Q: The target is a YopX family protein from Empedobacter: MREILFKGQRVDNGQWVYGSFVSYEKTFGIIEKENIEYTCDGGALEFLYTEVRFDTVSQFTGLLDKKGNKIFEGDRVKFHYFYQGVYYGGAIECEIEVEGVIEITSLGLFLKCENPDDGGYLLFYQPHEDSFEKIGNIHE

The starting minibinder is: SEEKIKKLVKADKEILDEIKEKHEEYIGDEVIVEFEYEIDDDNIITFYHKLYTKDGQLLQSRKDKAPL

The predicted pose of the binder on its target:
Amino acid sequence: MREILFKGQRVDNGQWVYGSFVSYEKTFGIIEKENIEYTCDGGALEFLYTEVRFDTVSQFTGLLDKKGNKIFEGDRVKFHYFYQGVYYGGAIECEIEVEGVIEITSLGLFLKCENPDDGGYLLFYQPHEDSFEKIGNIHE
Amino acid sequence: SEEKIKKLVKADKEILDEIKEKHEEYIGDEVIVEFEYEIDDDNIITFYHKLYTKDGQLLQSRKDKAPL
Repeated sequence: MREILFKGQRVDNGQWVYGSFVSYEKTFGIIEKENIEYTCDGGALEFLYTEVRFDTVSQFTGLLDKKGNKIFEGDRVKFHYFYQGVYYGGAIECEIEVEGVIEITSLGLFLKCENPDDGGYLLFYQPHEDSFEKIGNIHE
Repeated sequence: SEEKIKKLVKADKEILDEIKEKHEEYIGDEVIVEFEYEIDDDNIITFYHKLYTKDGQLLQSRKDKAPL
């Protein structure tokens, strides 16, 4: 099962924090793994959260880039895909090298290309960590 | 030659059919495809594929190339 992980930018300094997302009333936070504390009065768990900007809260996609970095929705990536089919009379090739933003959509994970004429790519059988290079995020 | 062009067009249409089928399996609905090609002055054939949802959302734009 894919790890359930979120990130968000801290309201106080804009830095990314990673963990479990919590929402209560109009407050939004990330609980980092190291901020889960057991109380000494009976083993109750206490969760210390970091307040984050809601518009930056992003879910881990389950994909890794070629360096092993976790790819979250809203991340900008380079995507490289190469196909070569051999047939009588030669080869048909497709090489895709694009930049875009990873989105979670009703159709699944989608790489929305920066150039709208390129459209995008549904990532349902994608792949291979070597295909992606994380280069930024829409909030940076 | 005209024979080689016909073979390449047939091969690339089969590639497009496979891509279409995979996307239809995944989304559980029909995918609309467009297929065009052109041949340039260097005798390279370029195939243009576009895939859309029924609602007209562009899912993929792809170019395949082959020398003649």

A: Every structure and effect on binding described here is computed, not measured.

Q: Do the binder edits His23Ile and Asp64Ile leave binding intact?

A: Yes, and predicted binding improves greatly. On the binder's first helix, position 23 still meets target Phe124. On its third strand, position 64 trades target Ile92 for Tyr83, Cys94 and Ile96, a nonpolar patch that plausibly suits isoleucine better than a charge. The binder shifts, and its Asp12 gains hydrogen bonds to target Tyr83. The edits share the credit, and this mutant becomes the working design.

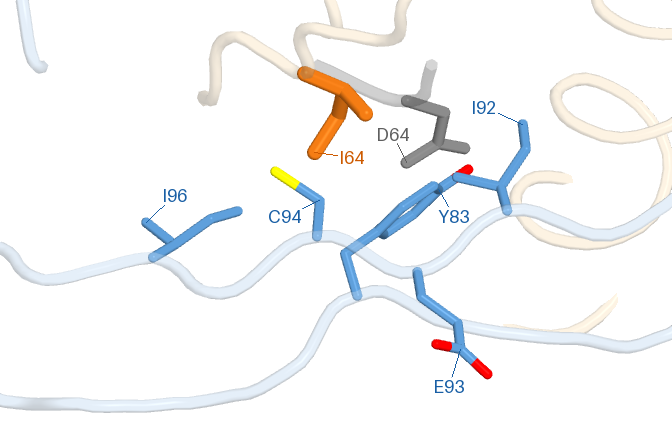
Asp64Ile near target Tyr83, Cys94 and Ile96, with the old side chain gray, the new one orange and target residues blue. Each close-up shows one of several predicted models, with close polar atoms joined by dashes; a bond that most other predictions lack is treated as absent in the text.

Q: Determine whether binding rises after Lys7Tyr and Arg62Tyr.

A: No, it is predicted to fall sharply. Helix position 7 moves from target Gly89 to Tyr88, while strand position 62 swaps target Tyr83 for Cys94. The binder's Asp12 also loses its hydrogen bonds to Tyr83, so the rigid rings may disturb that anchor.

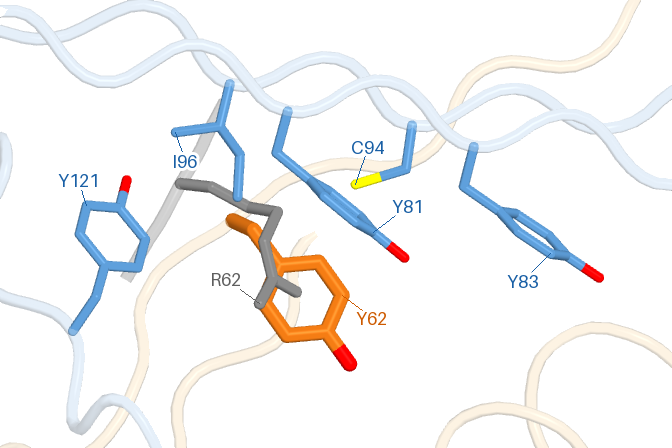
Arg62Tyr beside target Tyr83, Cys94 and Ile96.

Q: If the working design acquires Ala11Tyr and Tyr26Ile, which way does binding move?

A: Far downward, in the prediction, and no reliable complex emerges. Both sit on the first helix, where Ala11 touches target Ile92, and Tyr26 lies against target Leu122 and Phe124 and hydrogen-bonds to the Leu123 backbone. Crowding at 11 or losing the ring at 26 could be responsible.

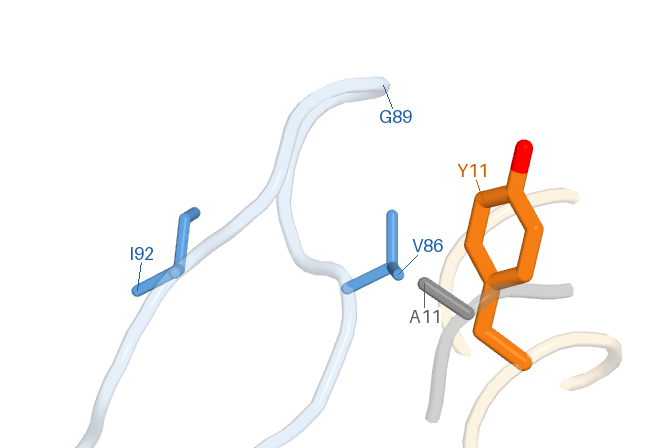
Ala11Tyr with target Val86, Gly89 and Ile92.

Q: Statement: Ile23His with Gln60Phe would impair recognition of the target. True?

A: True, modelled recognition suffers badly. The restored histidine still touches target Phe124. On the strand, Phe60 keeps target Tyr121 but loses Phe124, and its ring cannot make glutamine's hydrogen bond to the Leu122 backbone. The binder shifts, breaking Asp12's bonds to target Tyr83.

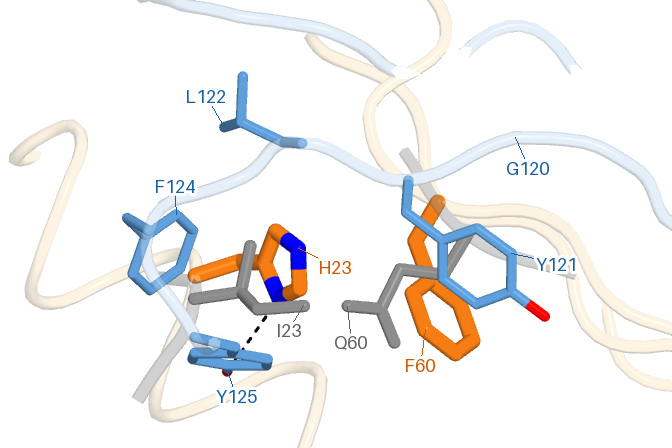
Gln60Phe and Ile23His near target Tyr121, Leu122 and Phe124.

Q: Are Asp12Glu and Ser61Tyr likely to make the binder stickier?

A: No, it is expected to be less sticky. Glu12 keeps a side-chain hydrogen bond to target Tyr83 but loses the backbone one and the packing against Tyr83 and Ile92. Tyr61 gives up serine's bonds to the target backbone at Asp118 and Gly120, resting on Phe110, Gly119 and Gly120 instead. The binder shifts, and a new salt bridge from its Lys63 to target Asp117 apparently cannot compensate.

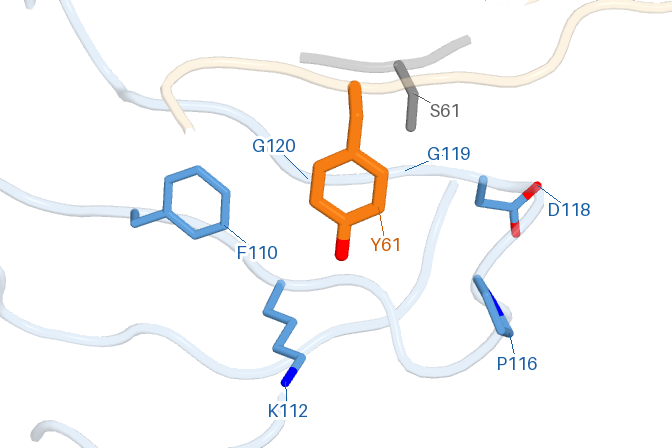
Ser61Tyr among target Phe110, Asp118, Gly119 and Gly120.

Q: Would a mutant with Glu14Gln and Ser61Val lose grip on the target?

A: No, its predicted grip tightens. On the helix, neutral Gln14 keeps target Tyr87 and adds packing and a hydrogen bond to Tyr88. Val61, a compact residue that favors strands, replaces serine's side-chain bonds with packing on target Asp118 and Gly119, while its backbone stays paired with Gly120. Either edit may drive the gain, and both enter the working design.

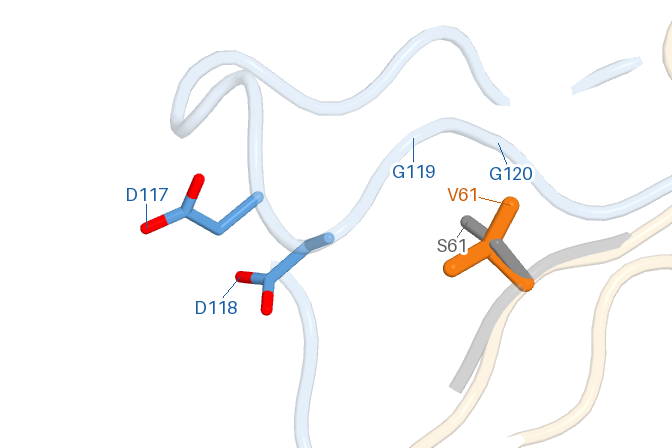
Ser61Val next to target Asp118, Gly119 and Gly120.

Q: Do Tyr26Ala and Gln60Glu leave binding intact?

A: No, predicted binding is severely impaired, with no dependable placement of the binder. Alanine removes the ring covering target Leu122 and Phe124. Glutamate puts a charge beside target Tyr121 and, unlike glutamine, cannot donate a hydrogen bond, which may matter at the Leu122 backbone.

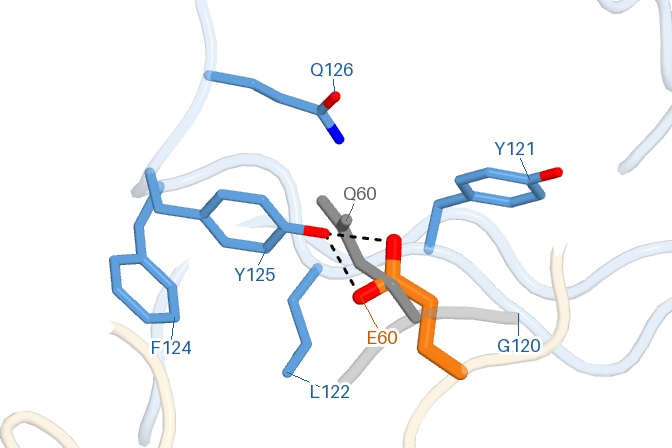
Gln60Glu near target Tyr121, Leu122 and Phe124.

Q: Determine whether binding rises after Asp12Glu and Leu16Ile.

A: No, computed binding drops steeply. Both helix positions lose their backbone hydrogen bonds to target Tyr83, which Ile16 only grazes, and Glu12 loses target Ile92. The binder's Lys7, Lys10 and Ala11 also lose contacts along target Tyr88 to Gly90, suggesting that even conservative edits here unseat the helix.

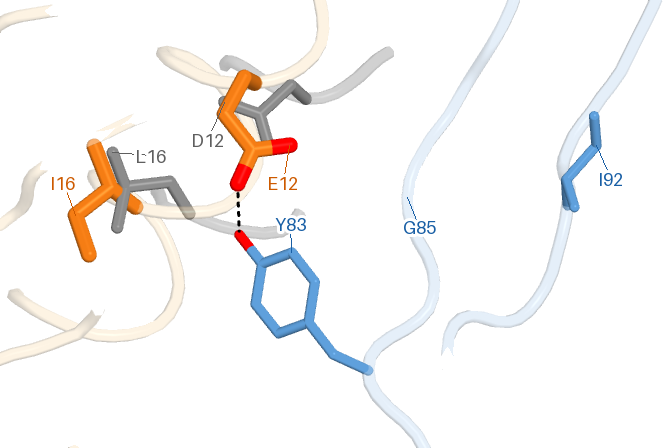
Asp12Glu and Leu16Ile beside target Tyr83 and Ile92.

Q: Suppose the working design acquires Gln14Glu and Gln60Phe. Where does binding go?

A: Well down, the model says. Glu14 has no lasting contact where glutamine holds target Tyr87 and Tyr88. Phe60 again keeps target Tyr121 but forfeits the bond to Leu122. Both glutamines seem useful for hydrogen bonding as well as packing.

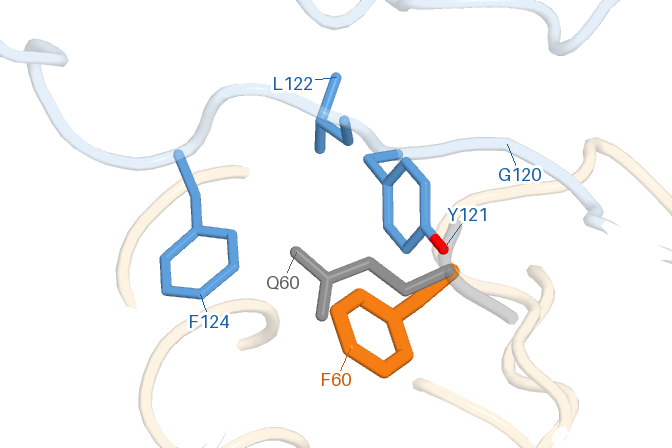
Gln60Phe with target Tyr121, Leu122 and Phe124.

Q: Statement: Lys22Phe with Leu58Thr would impair recognition. True?

A: True, predicted recognition is much poorer. Helix position 22 touches target Phe124 either way. In a binder loop, Leu58 rests on target Phe110 and Gly119, whereas the shorter, more polar threonine merely brushes Phe110. That lost packing is a plausible cause.

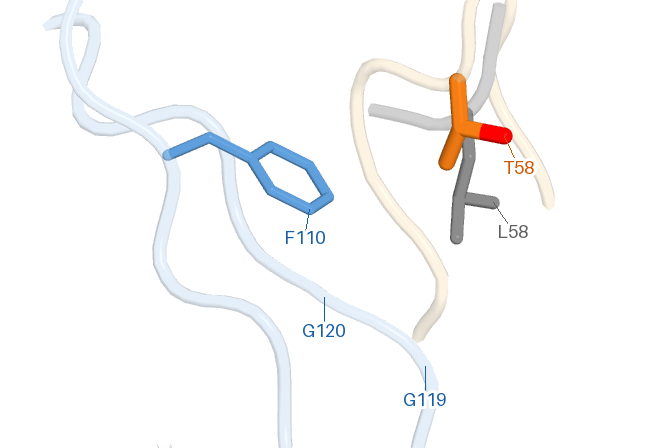
Leu58Thr near target Phe110 and Gly119.

Q: Are Asp12Glu and Ile27Ser likely to make the binder stickier?

A: No, it is predicted to be far less sticky, and its position becomes uncertain. Serine removes the nonpolar bulk that Ile27 sets against target Leu107. Glu12, already part of other setbacks, may also disturb the hold on target Tyr83.

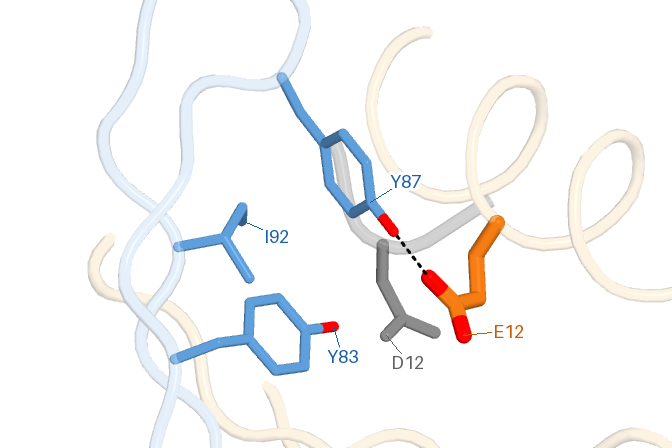
Asp12Glu with target Tyr83, Tyr87 and Ile92.

Q: Would a mutant with Leu16Ile and Lys63Tyr lose grip?

A: Yes, its modelled grip loosens greatly. Strand position 63 goes from skimming target Cys94 and Ile96 to packing on Asp117 and Asp118. Ile16 again loses the backbone bond to target Tyr83, and helix contacts along target Tyr88 to Gly90 slip. Isoleucine's branching close to the backbone may fit this helix poorly.

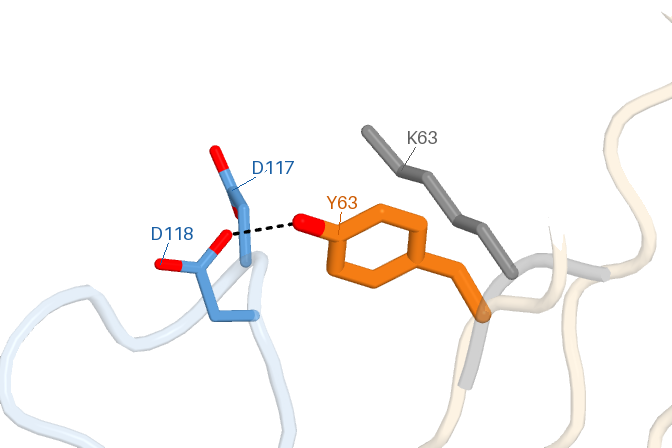
Lys63Tyr beside target Asp117 and Asp118.

Q: Do Asp12Met and Leu16Tyr leave binding intact?

A: No, predicted binding deteriorates heavily, and the complex cannot be modelled with confidence. Both original residues hydrogen-bond to target Tyr83. Methionine lacks aspartate's carboxylate, and tyrosine may crowd the site.

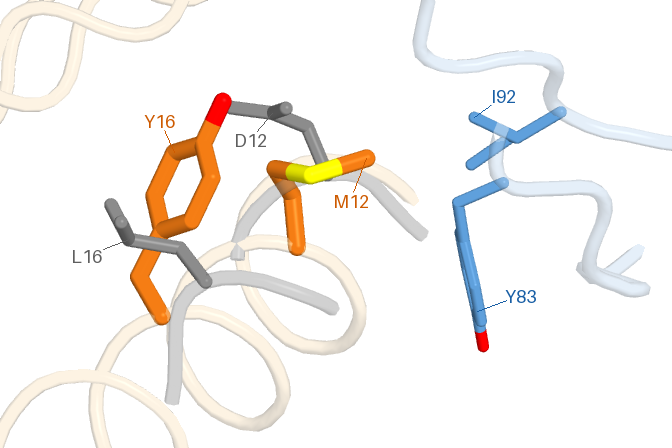
Asp12Met and Leu16Tyr near target Tyr83 and Ile92.

Q: Determine whether binding rises after Lys22Leu and Gln57Ile.

A: No, it stays about flat in the prediction. Leu22 meets target Phe124 as lysine does, and loop residue Ile57 only grazes target Leu107, against which glutamine packs. Extra hydrophobicity seems to add little here, and the working design stays as it is.

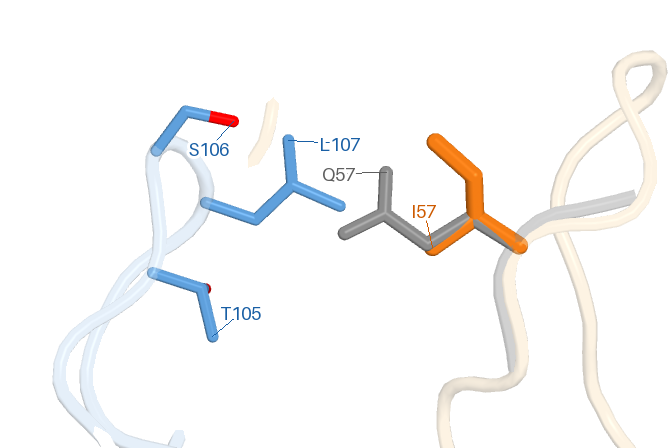
Gln57Ile with target Thr105, Ser106 and Leu107.

Q: If the working design acquires Gln14Tyr and Ile27Gln, which way does binding move?

A: Steeply downward, by prediction, with no trustworthy binding arrangement. Tyrosine may not reproduce glutamine's fit against target Tyr87 and Tyr88, and position 27 again offers a polar group to target Leu107. The blame cannot be divided.

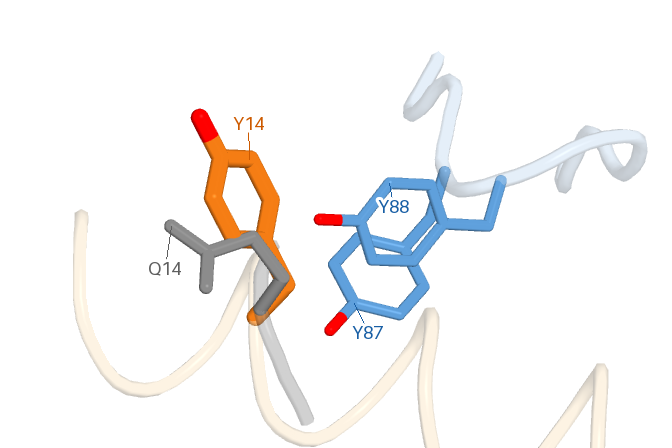
Gln14Tyr beside target Tyr87 and Tyr88.

Q: Statement: Leu8Phe with Ile15Lys would impair recognition. True?

A: True, computed recognition declines markedly. Helix position 8 is marginal with either side chain. Ile15, however, nestles among target Tyr83, Gln84, Gly85, Tyr87 and Ile92, and lysine retains only Tyr83. A charge probably suits this largely nonpolar hollow poorly.

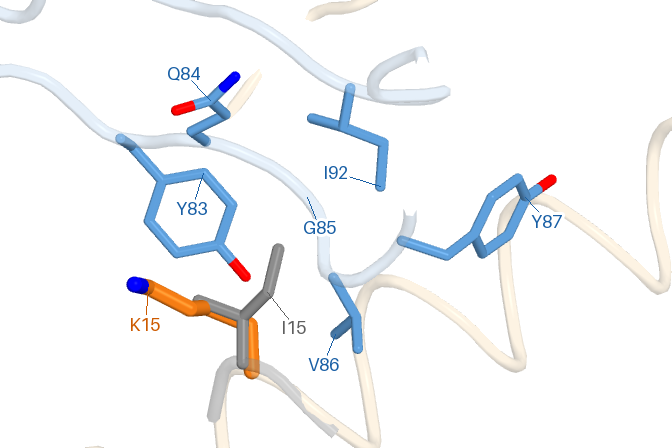
Ile15Lys among target Tyr83, Gly85, Tyr87 and Ile92.

Q: Are Asp12Ala and Tyr26Ala likely to make the binder stickier?

A: No, it is expected to be much less sticky, and no convincing complex forms. The alanines remove the carboxylate bonded to target Tyr83 and the ring against target Leu122 and Phe124, presumably weakening separate anchors along the helix.

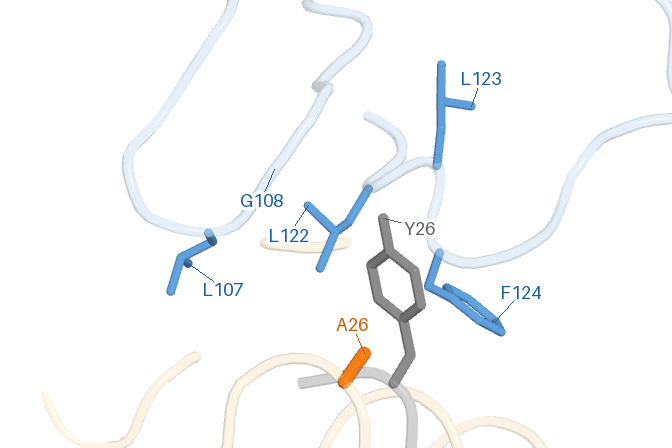
Tyr26Ala near target Leu122, Leu123 and Phe124.

Q: Which design is best overall?

A: The one carrying Glu14Gln, His23Ile, Ser61Val and Asp64Ile, predicted to bind far better than the start, with a confidently modelled interface: SEEKIKKLVKADKQILDEIKEKIEEYIGDEVIVEFEYEIDDDNIITFYHKLYTKDGQLLQVRKIKAPL

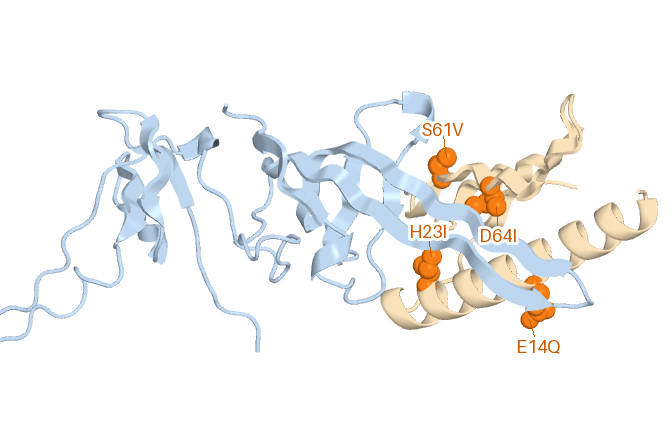
The final complex, with the target pale blue, the binder pale orange and side chains that differ from the start as orange spheres.

Q: What does this target want from a binder?

A: The predictions favor a helix lying along its aromatic residues and a strand pairing with its backbone at Gly120 and Leu122. Because edits come in pairs, individual preferences are inferences.

On the binder's helix, they favor Asp12 and Leu16 at target Tyr83, Ile15 in the neighboring hollow, and Gln14 at target Tyr87 and Tyr88. Farther along, Ile23, Tyr26 and Ile27 supply nonpolar surface to target Phe124, Leu122 and Leu107. In the binder's loop and strand, Leu58 covers target Phe110, Gln60 hydrogen-bonds to the target backbone, compact Val61 sits by target Gly119, and Arg62 and Ile64 pack around target Tyr83.

They disfavor replacing Asp12 or Leu16, even conservatively, removing Tyr26's ring or Gln60's amide, and putting polar or charged groups at 15, 27 or 58. Positions 22 and 57 appear more tolerant. Added bulk is no shortcut, since every mutant that introduces an aromatic ring is predicted to bind worse.